Biochemist: What are we starting from? I have the two sequences here.

The target, an ATP synthase epsilon chain from unclassified Actinomycetota: MEEKNTKKKIKITVVTPEGKVFEGNVDFISIPAKSGSLGILPRHVPLIAQLKTGILKVVDDSNTTLIGVCRGYFEFIGDKANVLTERAVITTSDKKEETLEEFKKKHDITQEITEETRKVAGAIAKMKTLRH

The starting design, a 77-residue minibinder: DDEIDEILDFLYPFLQRFLKVNKDPEVILDFILLILRFIKELAKKNPDDDDAQKLYKFAKRQLEKVFGELAEEELNN

The predicted pose of the binder on its target:
């Protein structure tokens, strides 16, 4: 139960196909975007970004939570942050590299199948979906 | 039932905004495949829910039509 609104915060939700991994109101979010690490504060302009395998960090006062994420997408609008990712695990500074290595192994297998499908579908979708 | 509504309420607006911003077919496909994994898991968790099964079956069929045999093989058909 969240009862605080004494200062501007971001409501962040991190979900995977298996369920919600994190939900909370935080002061700051750092995301591992494809373009590089991005920091998000309240009142940030609307943003949608593709995530790469990395560490999503959330900071609430003195508390820092590290969340390992893999392929996914981040959305920020109206002080709400939504993260869709195939896998996410809360981790620690000591274990983050192990977590990321584990994600890269599974993500590589999934990415291989997705890459093949992407190649074929890109050509077909452009011809069928956009023309229709 | 309530779980399906919760997922759709989360996914659908995200998808709408995503498609307005992103025009790269590779990125769009990657996002749709991720969405399909969410729908597949929803269907697995709700084997008796007709709406969840219909949504998964529909999404899988659309993917098959666009991607041919690759989508069918990927989804273990």
């Amino acid at each position: 139960m969240e009862e605080k609104n004494t200062k501007k915060k971001i409501k962040i939700t991190v979900v995977t196909p298996e369920g919600k991994v994190f939900e909370g109101n935080v002061d700051f979010i750092s995301i591992p975007a494809k373009s590089g690490s991005l920091g998000i504060l309240p009142r940030h302009v609307p943003l949608i970004a593709q995530l790469k395998t990395g560490i999503l960090k959330v900071v609430d006062d003195s508390n820092t939570t590290l969340i390992g994420v893999c392929r996914g997408y981040f959305e920020f609008i109206g002080d709400k942050a939504n993260v869709l990712t195939e896998r996410a695990v809360i981790t620690t500074s000591d274990k983050k590299e192990e977590t990321l290595e584990e994600f890269k192994k599974k993500h590589d297998i999934t990415q291989e199948i997705t890459e093949e499908t992407r190649k074929v579908a890109g050509a077909i979708a452009k011809m069928k979906t956009l023309r229709h | 039932d309530d779980e399906i509504d919760e997922i759709l309420d989360f996914l659908y607006p995200f998808l709408q905004r995503f498609l307005k911003v992103n025009k790269d077919p590779e990125v769009i496909l990657d996002f749709i495949l991720l969405i399909l994994r969410f729908i597949k898991e929803l269907a697995k968790k709700n084997p008796d829910d007709d709406d969840a099964q219909k949504l998964y079956k529909f999404a899988k069929r659309q993917l098959e039509k666009v991607f041919g045999e690759l989508a069918e093989e990927e989804l273990n058909n």

Structural biologist: The binder's first two helices lie across the target's strands. Its F10, L11, F14, F31, L34 and F38 surround target L84, and several also meet target Y73. Binder R17, D30 and R37 form salt bridges with target E75, R71 and E86, respectively, while F67, in helix 3, reaches a helical stretch of the target. All structures and effects on binding here are computed estimates, not measurements.

Biochemist: Binder R37, in helix 2, pairs with target E86. If the binder carried R37V, would its binding get stronger?

Structural biologist: Yes, it is predicted to. The salt bridge goes, the binder shifts, and V37 rests against target P17. A compact nonpolar group probably suits the proline ring, and an exposed ion pair may be worth little. This variant becomes the template, the best design so far, on which further substitutions are made.

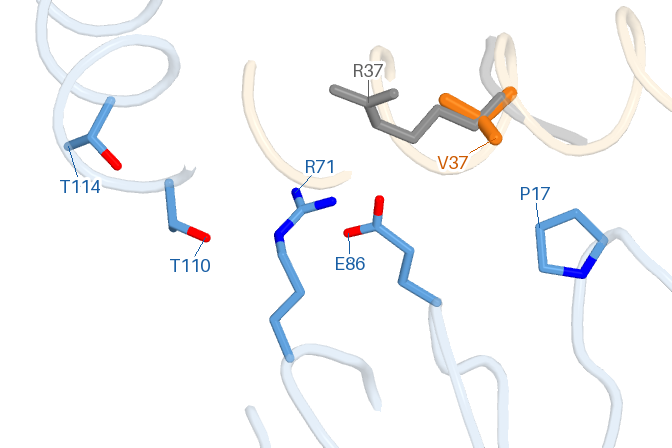
R37V with target P17, R71 and E86, showing the old side chain in gray, the new one in orange and target residues in blue. The close-ups each come from a single predicted structure, whose polar contacts are dashed; a bond that most other predictions lack is treated as absent in the text.

Biochemist: Binder L11, in helix 1, touches target L84. Is the L11G variant a stronger or weaker binder than the template?

Structural biologist: Weaker, in the prediction, with no reliable placement on the target, so I can't describe new contacts. Glycine removes a well-matched hydrophobic side chain and may also loosen the helix. L11 stays.

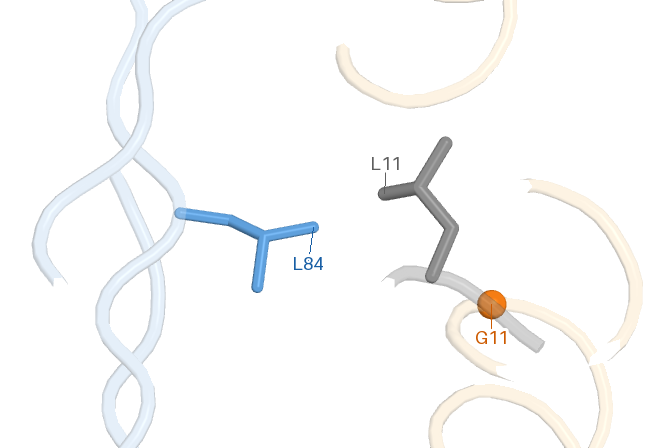
L11G beside target L84.

Biochemist: In the same helix, F10 contacts target T13, V15, N82 and L84. What's your best estimate for F10I?

Structural biologist: It strengthens binding greatly, by this estimate. I10 keeps only T13 and N82, but the binder resettles, and its E3 now hydrogen-bonds to the backbone of target K20. The smaller side chain may let helix 1 sit better against the strands. F10I joins the template.

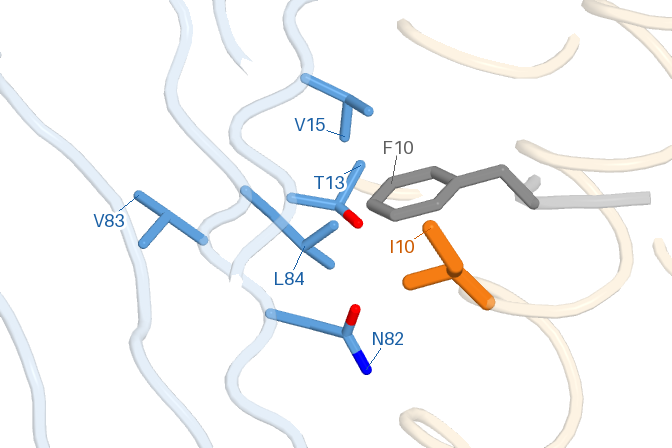
F10I with target T13, V15, N82 and L84.

Biochemist: F18, further along helix 1, lies against target I48 and Y73. Gain, loss or no change from F18L?

Structural biologist: A predicted loss. L18 retains I48 but loses Y73, and as the binder moves, its E3 and I7 lose packing around target G19 and K20. The aromatic ring seems needed to span both partners, so F18 remains.

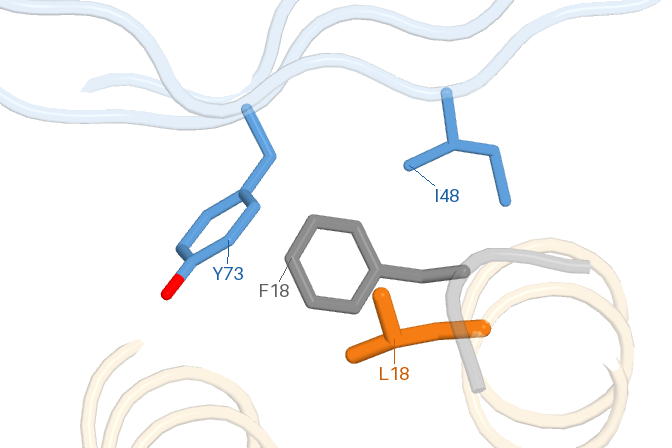
F18L with target I48 and Y73.

Biochemist: Binder I35, in helix 2, only grazes target L84. Would I35L strengthen binding?

Structural biologist: No, it is expected to weaken instead. L35 grazes L84 just as lightly, so the local contacts don't explain this. Elsewhere, binder I7 loses target K20 and binder L33 loses target R118, perhaps through altered packing inside the binder. The template keeps isoleucine.

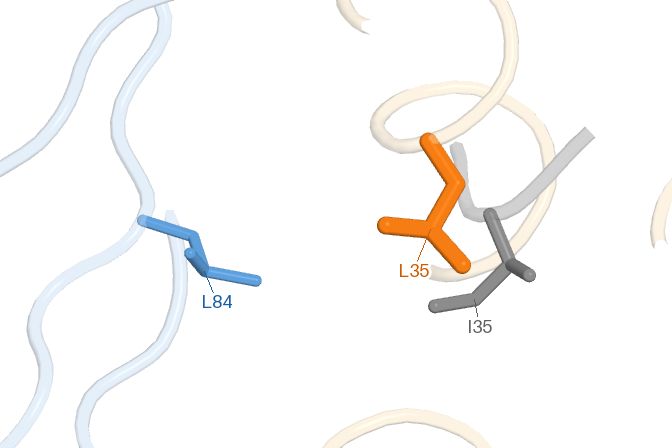
I35L near target L84.

Biochemist: F14, in helix 1, nestles among target I48, Y73, F74, E75 and L84. Is the F14Y variant stronger or weaker?

Structural biologist: Much weaker, as modelled. Y14 hydrogen-bonds to the backbone of target F74 and E75, but loses its packing with I48 and Y73. Accommodating the hydroxyl probably pulls the ring from a closely fitting nonpolar seat, and the new bonds don't compensate. F14 stays.

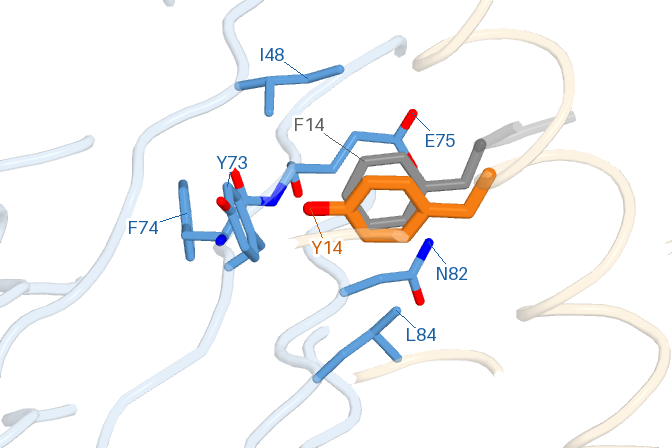
F14Y with target I48, Y73, F74, E75 and L84.

Biochemist: Binder E3, in helix 1, bonds to the backbone of target K20. L29, in helix 2, brushes target R118, and K60, in helix 3, lies against the like-charged target K128. How would you estimate E3L, L29E and K60R together?

Structural biologist: They weaken binding sharply, by this estimate. Neither L3 nor R60 holds a lasting contact, E29 just skims target A121 and A125, and the binder shifts. Losing the hydrogen bond or placing a charge beside alanines could each hurt, but I can't separate the substitutions. None is kept.

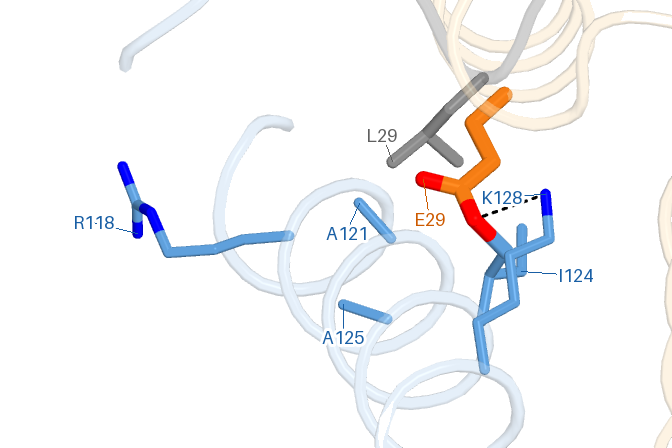
L29E with target R118, A121 and A125.

Biochemist: Back to binder F14, in its seat by target I48 and Y73. Gain, loss or no change from F14M?

Structural biologist: A computed loss, though milder than with tyrosine. M14 keeps target Y73, E75 and L84, but not I48 or F74. Together, the two variants suggest that the site prefers a flat, wholly nonpolar ring. Phenylalanine stays.

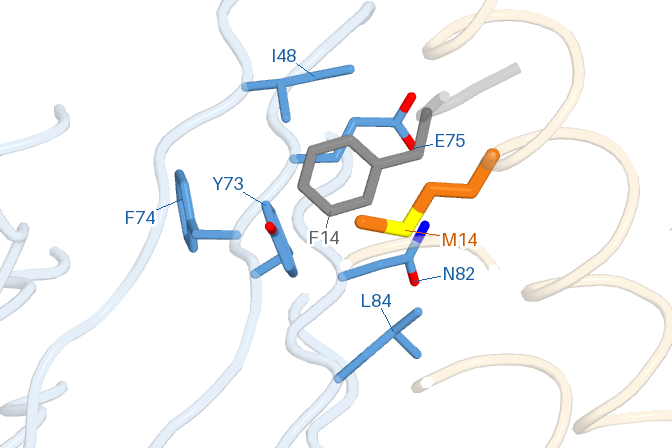
F14M with target I48, Y73, F74, E75 and L84.

Biochemist: And binder L11, against target L84? Would L11F make binding stronger?

Structural biologist: No, the prediction is far weaker binding. F11 still reaches L84, but the binder is displaced, and its E3 and I7 lose their packing at target G19 and K20. With glycine also worse, this position apparently needs a medium-sized side chain. Leucine is retained.

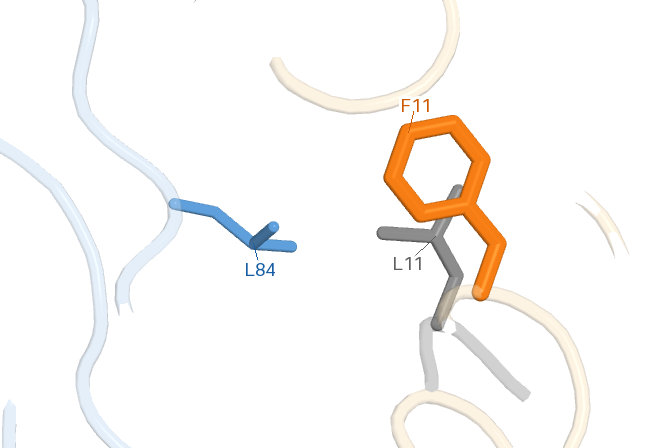
L11F beside target L84.

Biochemist: Binder R17, in helix 1, forms a salt bridge with target E75 and touches I77. Is the R17M variant stronger or weaker?

Structural biologist: Weaker, in the model. The binder shifts, and M17 meets target I48 and I77, but cannot pair with E75. Unlike the ion pair at binder position 37, this one seems worth more than its nonpolar replacement. R17 stays.

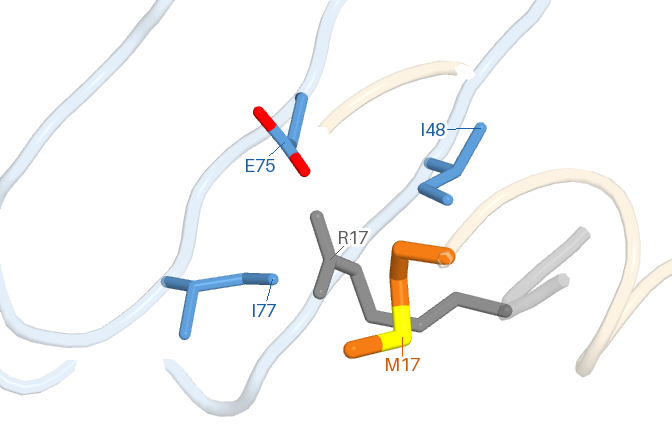
R17M with target I48, E75 and I77.

Biochemist: Binder L29 has only that glancing contact with target R118. What's your estimate for L29W?

Structural biologist: It is predicted to weaken binding. W29 lies against target T117, but the binder moves, its E3 and I7 lose packing with target K20, and its L33 leaves target R118. The bulky ring may buy one contact at the expense of the overall fit. The template is unchanged.

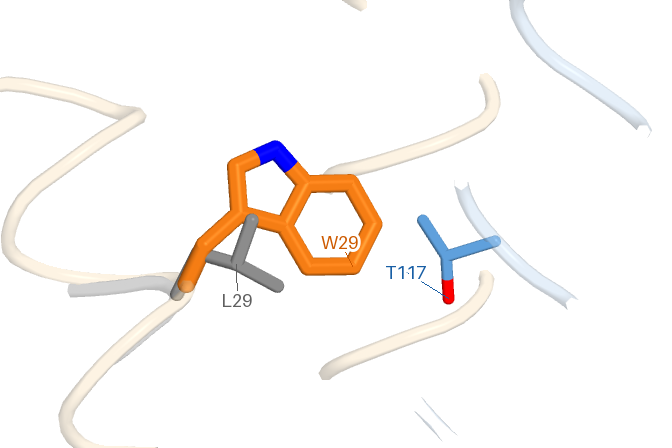
L29W near target T117, with the old binder overlaid on the new pose.

Biochemist: Binder E3 touches target K20 and bonds to its backbone. Gain, loss or no change from E3Y alone?

Structural biologist: A modelled loss. Y3 bonds to the backbone of target T16 and lies along G19 and K20, while binder I7 loses those two residues as the binder repositions. The ring may crowd out its neighbour, and it gives up a negative charge near the lysine. E3 remains.

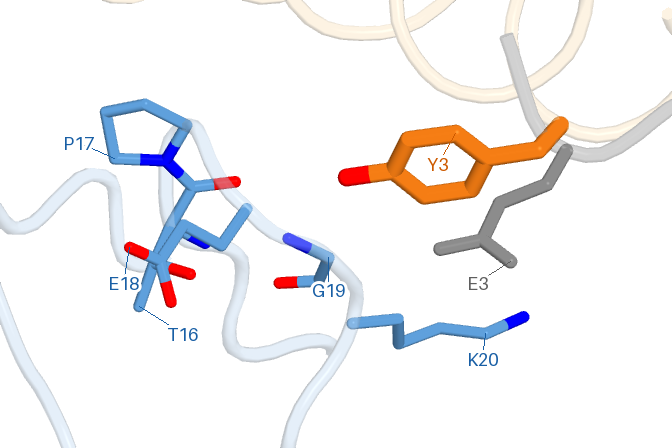
E3Y with target T16, G19 and K20, with the old binder overlaid on the new pose.

Biochemist: In helix 2, binder E26 has no consistent partner and L33 touches target R118. In helix 3, L63 touches target A121. Would E26D, L33N and L63K together strengthen binding?

Structural biologist: Yes, they are expected to. D26 forms a salt bridge with target R118, N33 touches target I113 and hydrogen-bonds to T114, and K63 only skims I113 and T117. Binder L29 and D30 also engage target T114. Polar partners plausibly suit this threonine- and arginine-bearing helix, though no single substitution can take the credit. All three enter the template.

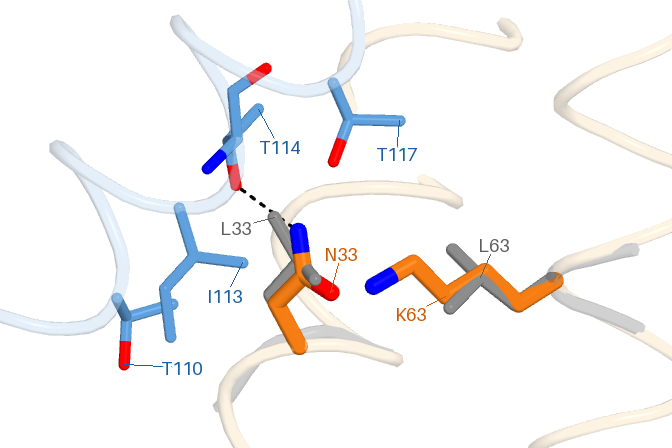
L33N and L63K with target I113, T114 and T117, with the old binder overlaid on the new pose.

Biochemist: Binder L70, in helix 3, rests against target R118. Is the L70I variant stronger or weaker?

Structural biologist: Neither: it is predicted to be about on par. I70 contacts target A121 instead, probably trading one modest contact for another. The template keeps L70.

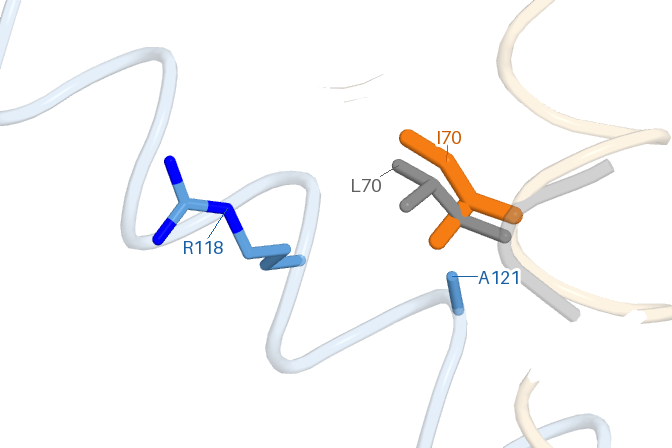
L70I with target R118 and A121.

Biochemist: F38, in helix 2, covers target V15, T16, P17 and L84. What's your estimate for F38V?

Structural biologist: It preserves binding, by this estimate. V38 keeps only P17, and binder F14 loses target I48 and L84. However, binder V21 and I35 pick up those two residues, respectively, which may compensate. With no clear advantage, F38 stays.

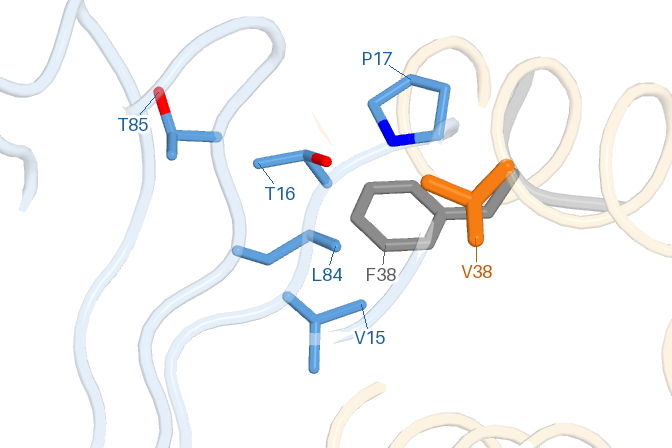
F38V with target V15, T16, P17 and L84.

Biochemist: Binder A71, in helix 3, scarcely reaches target A121 and A125. Gain, loss or no change from A71V?

Structural biologist: A predicted gain. V71 fits against target A121, I124 and A125, while binder E74 and L75 gain contacts with target A125 and K128, respectively. The alanines likely leave a shallow nonpolar space that valine fills better. This substitution is carried forward.

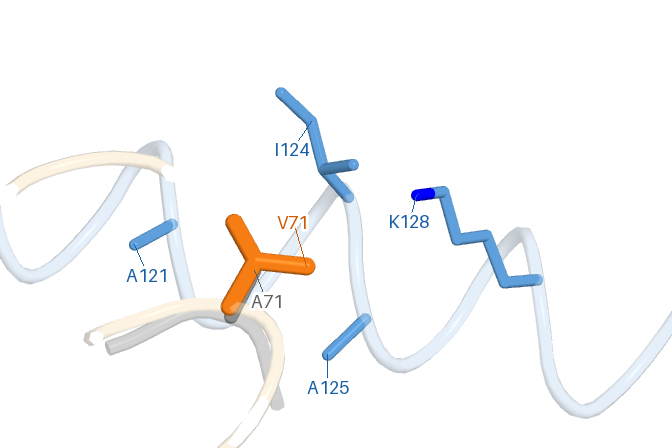
A71V with target A121, I124, A125 and K128.

Biochemist: Which design comes out best overall?

Structural biologist: That one, carrying F10I, E26D, L33N, R37V, L63K and A71V. It is predicted to bind far better than the starting design, with a confidently modelled interface.

Its sequence is: DDEIDEILDILYPFLQRFLKVNKDPDVILDFINLILVFIKELAKKNPDDDDAQKLYKFAKRQKEKVFGELVEEELNN

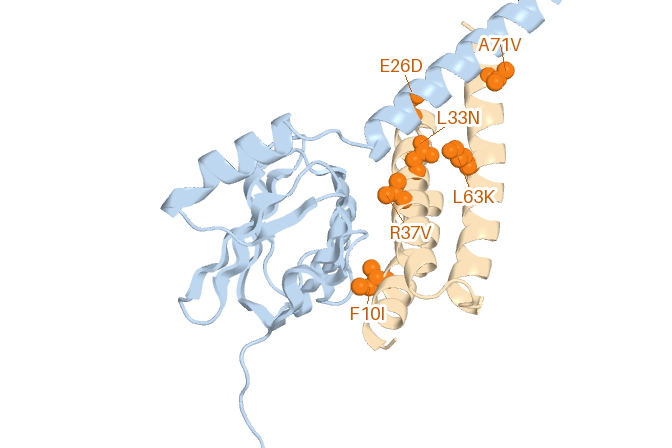
The final complex, with the target in pale blue, the binder in pale orange and side chains that differ from the start as orange spheres.

Biochemist: So what does this target want from a binder?

Structural biologist: The predictions favor a closely fitted nonpolar surface over target I48, Y73 and L84, with leucine at binder position 11 and phenylalanine at 14 and 18, supported by F31 and L34. Compact branched side chains do well at binder positions 10, facing the strands, 37, by target P17, and 71, against the target's helix. Binder positions 38 and 70 tolerate the changes tried.

Around that core, they favor binder E3 by target K20, binder R17 paired with target E75, and, as a set, binder D26, N33 and K63 facing the target's helix. They disfavor extra bulk at binder positions 3, 11 and 29, glycine at 11, leucine at 18 or 35, methionine at 17, and tyrosine or methionine at 14. A new contact appears to help only when the rest of the interface stays well seated.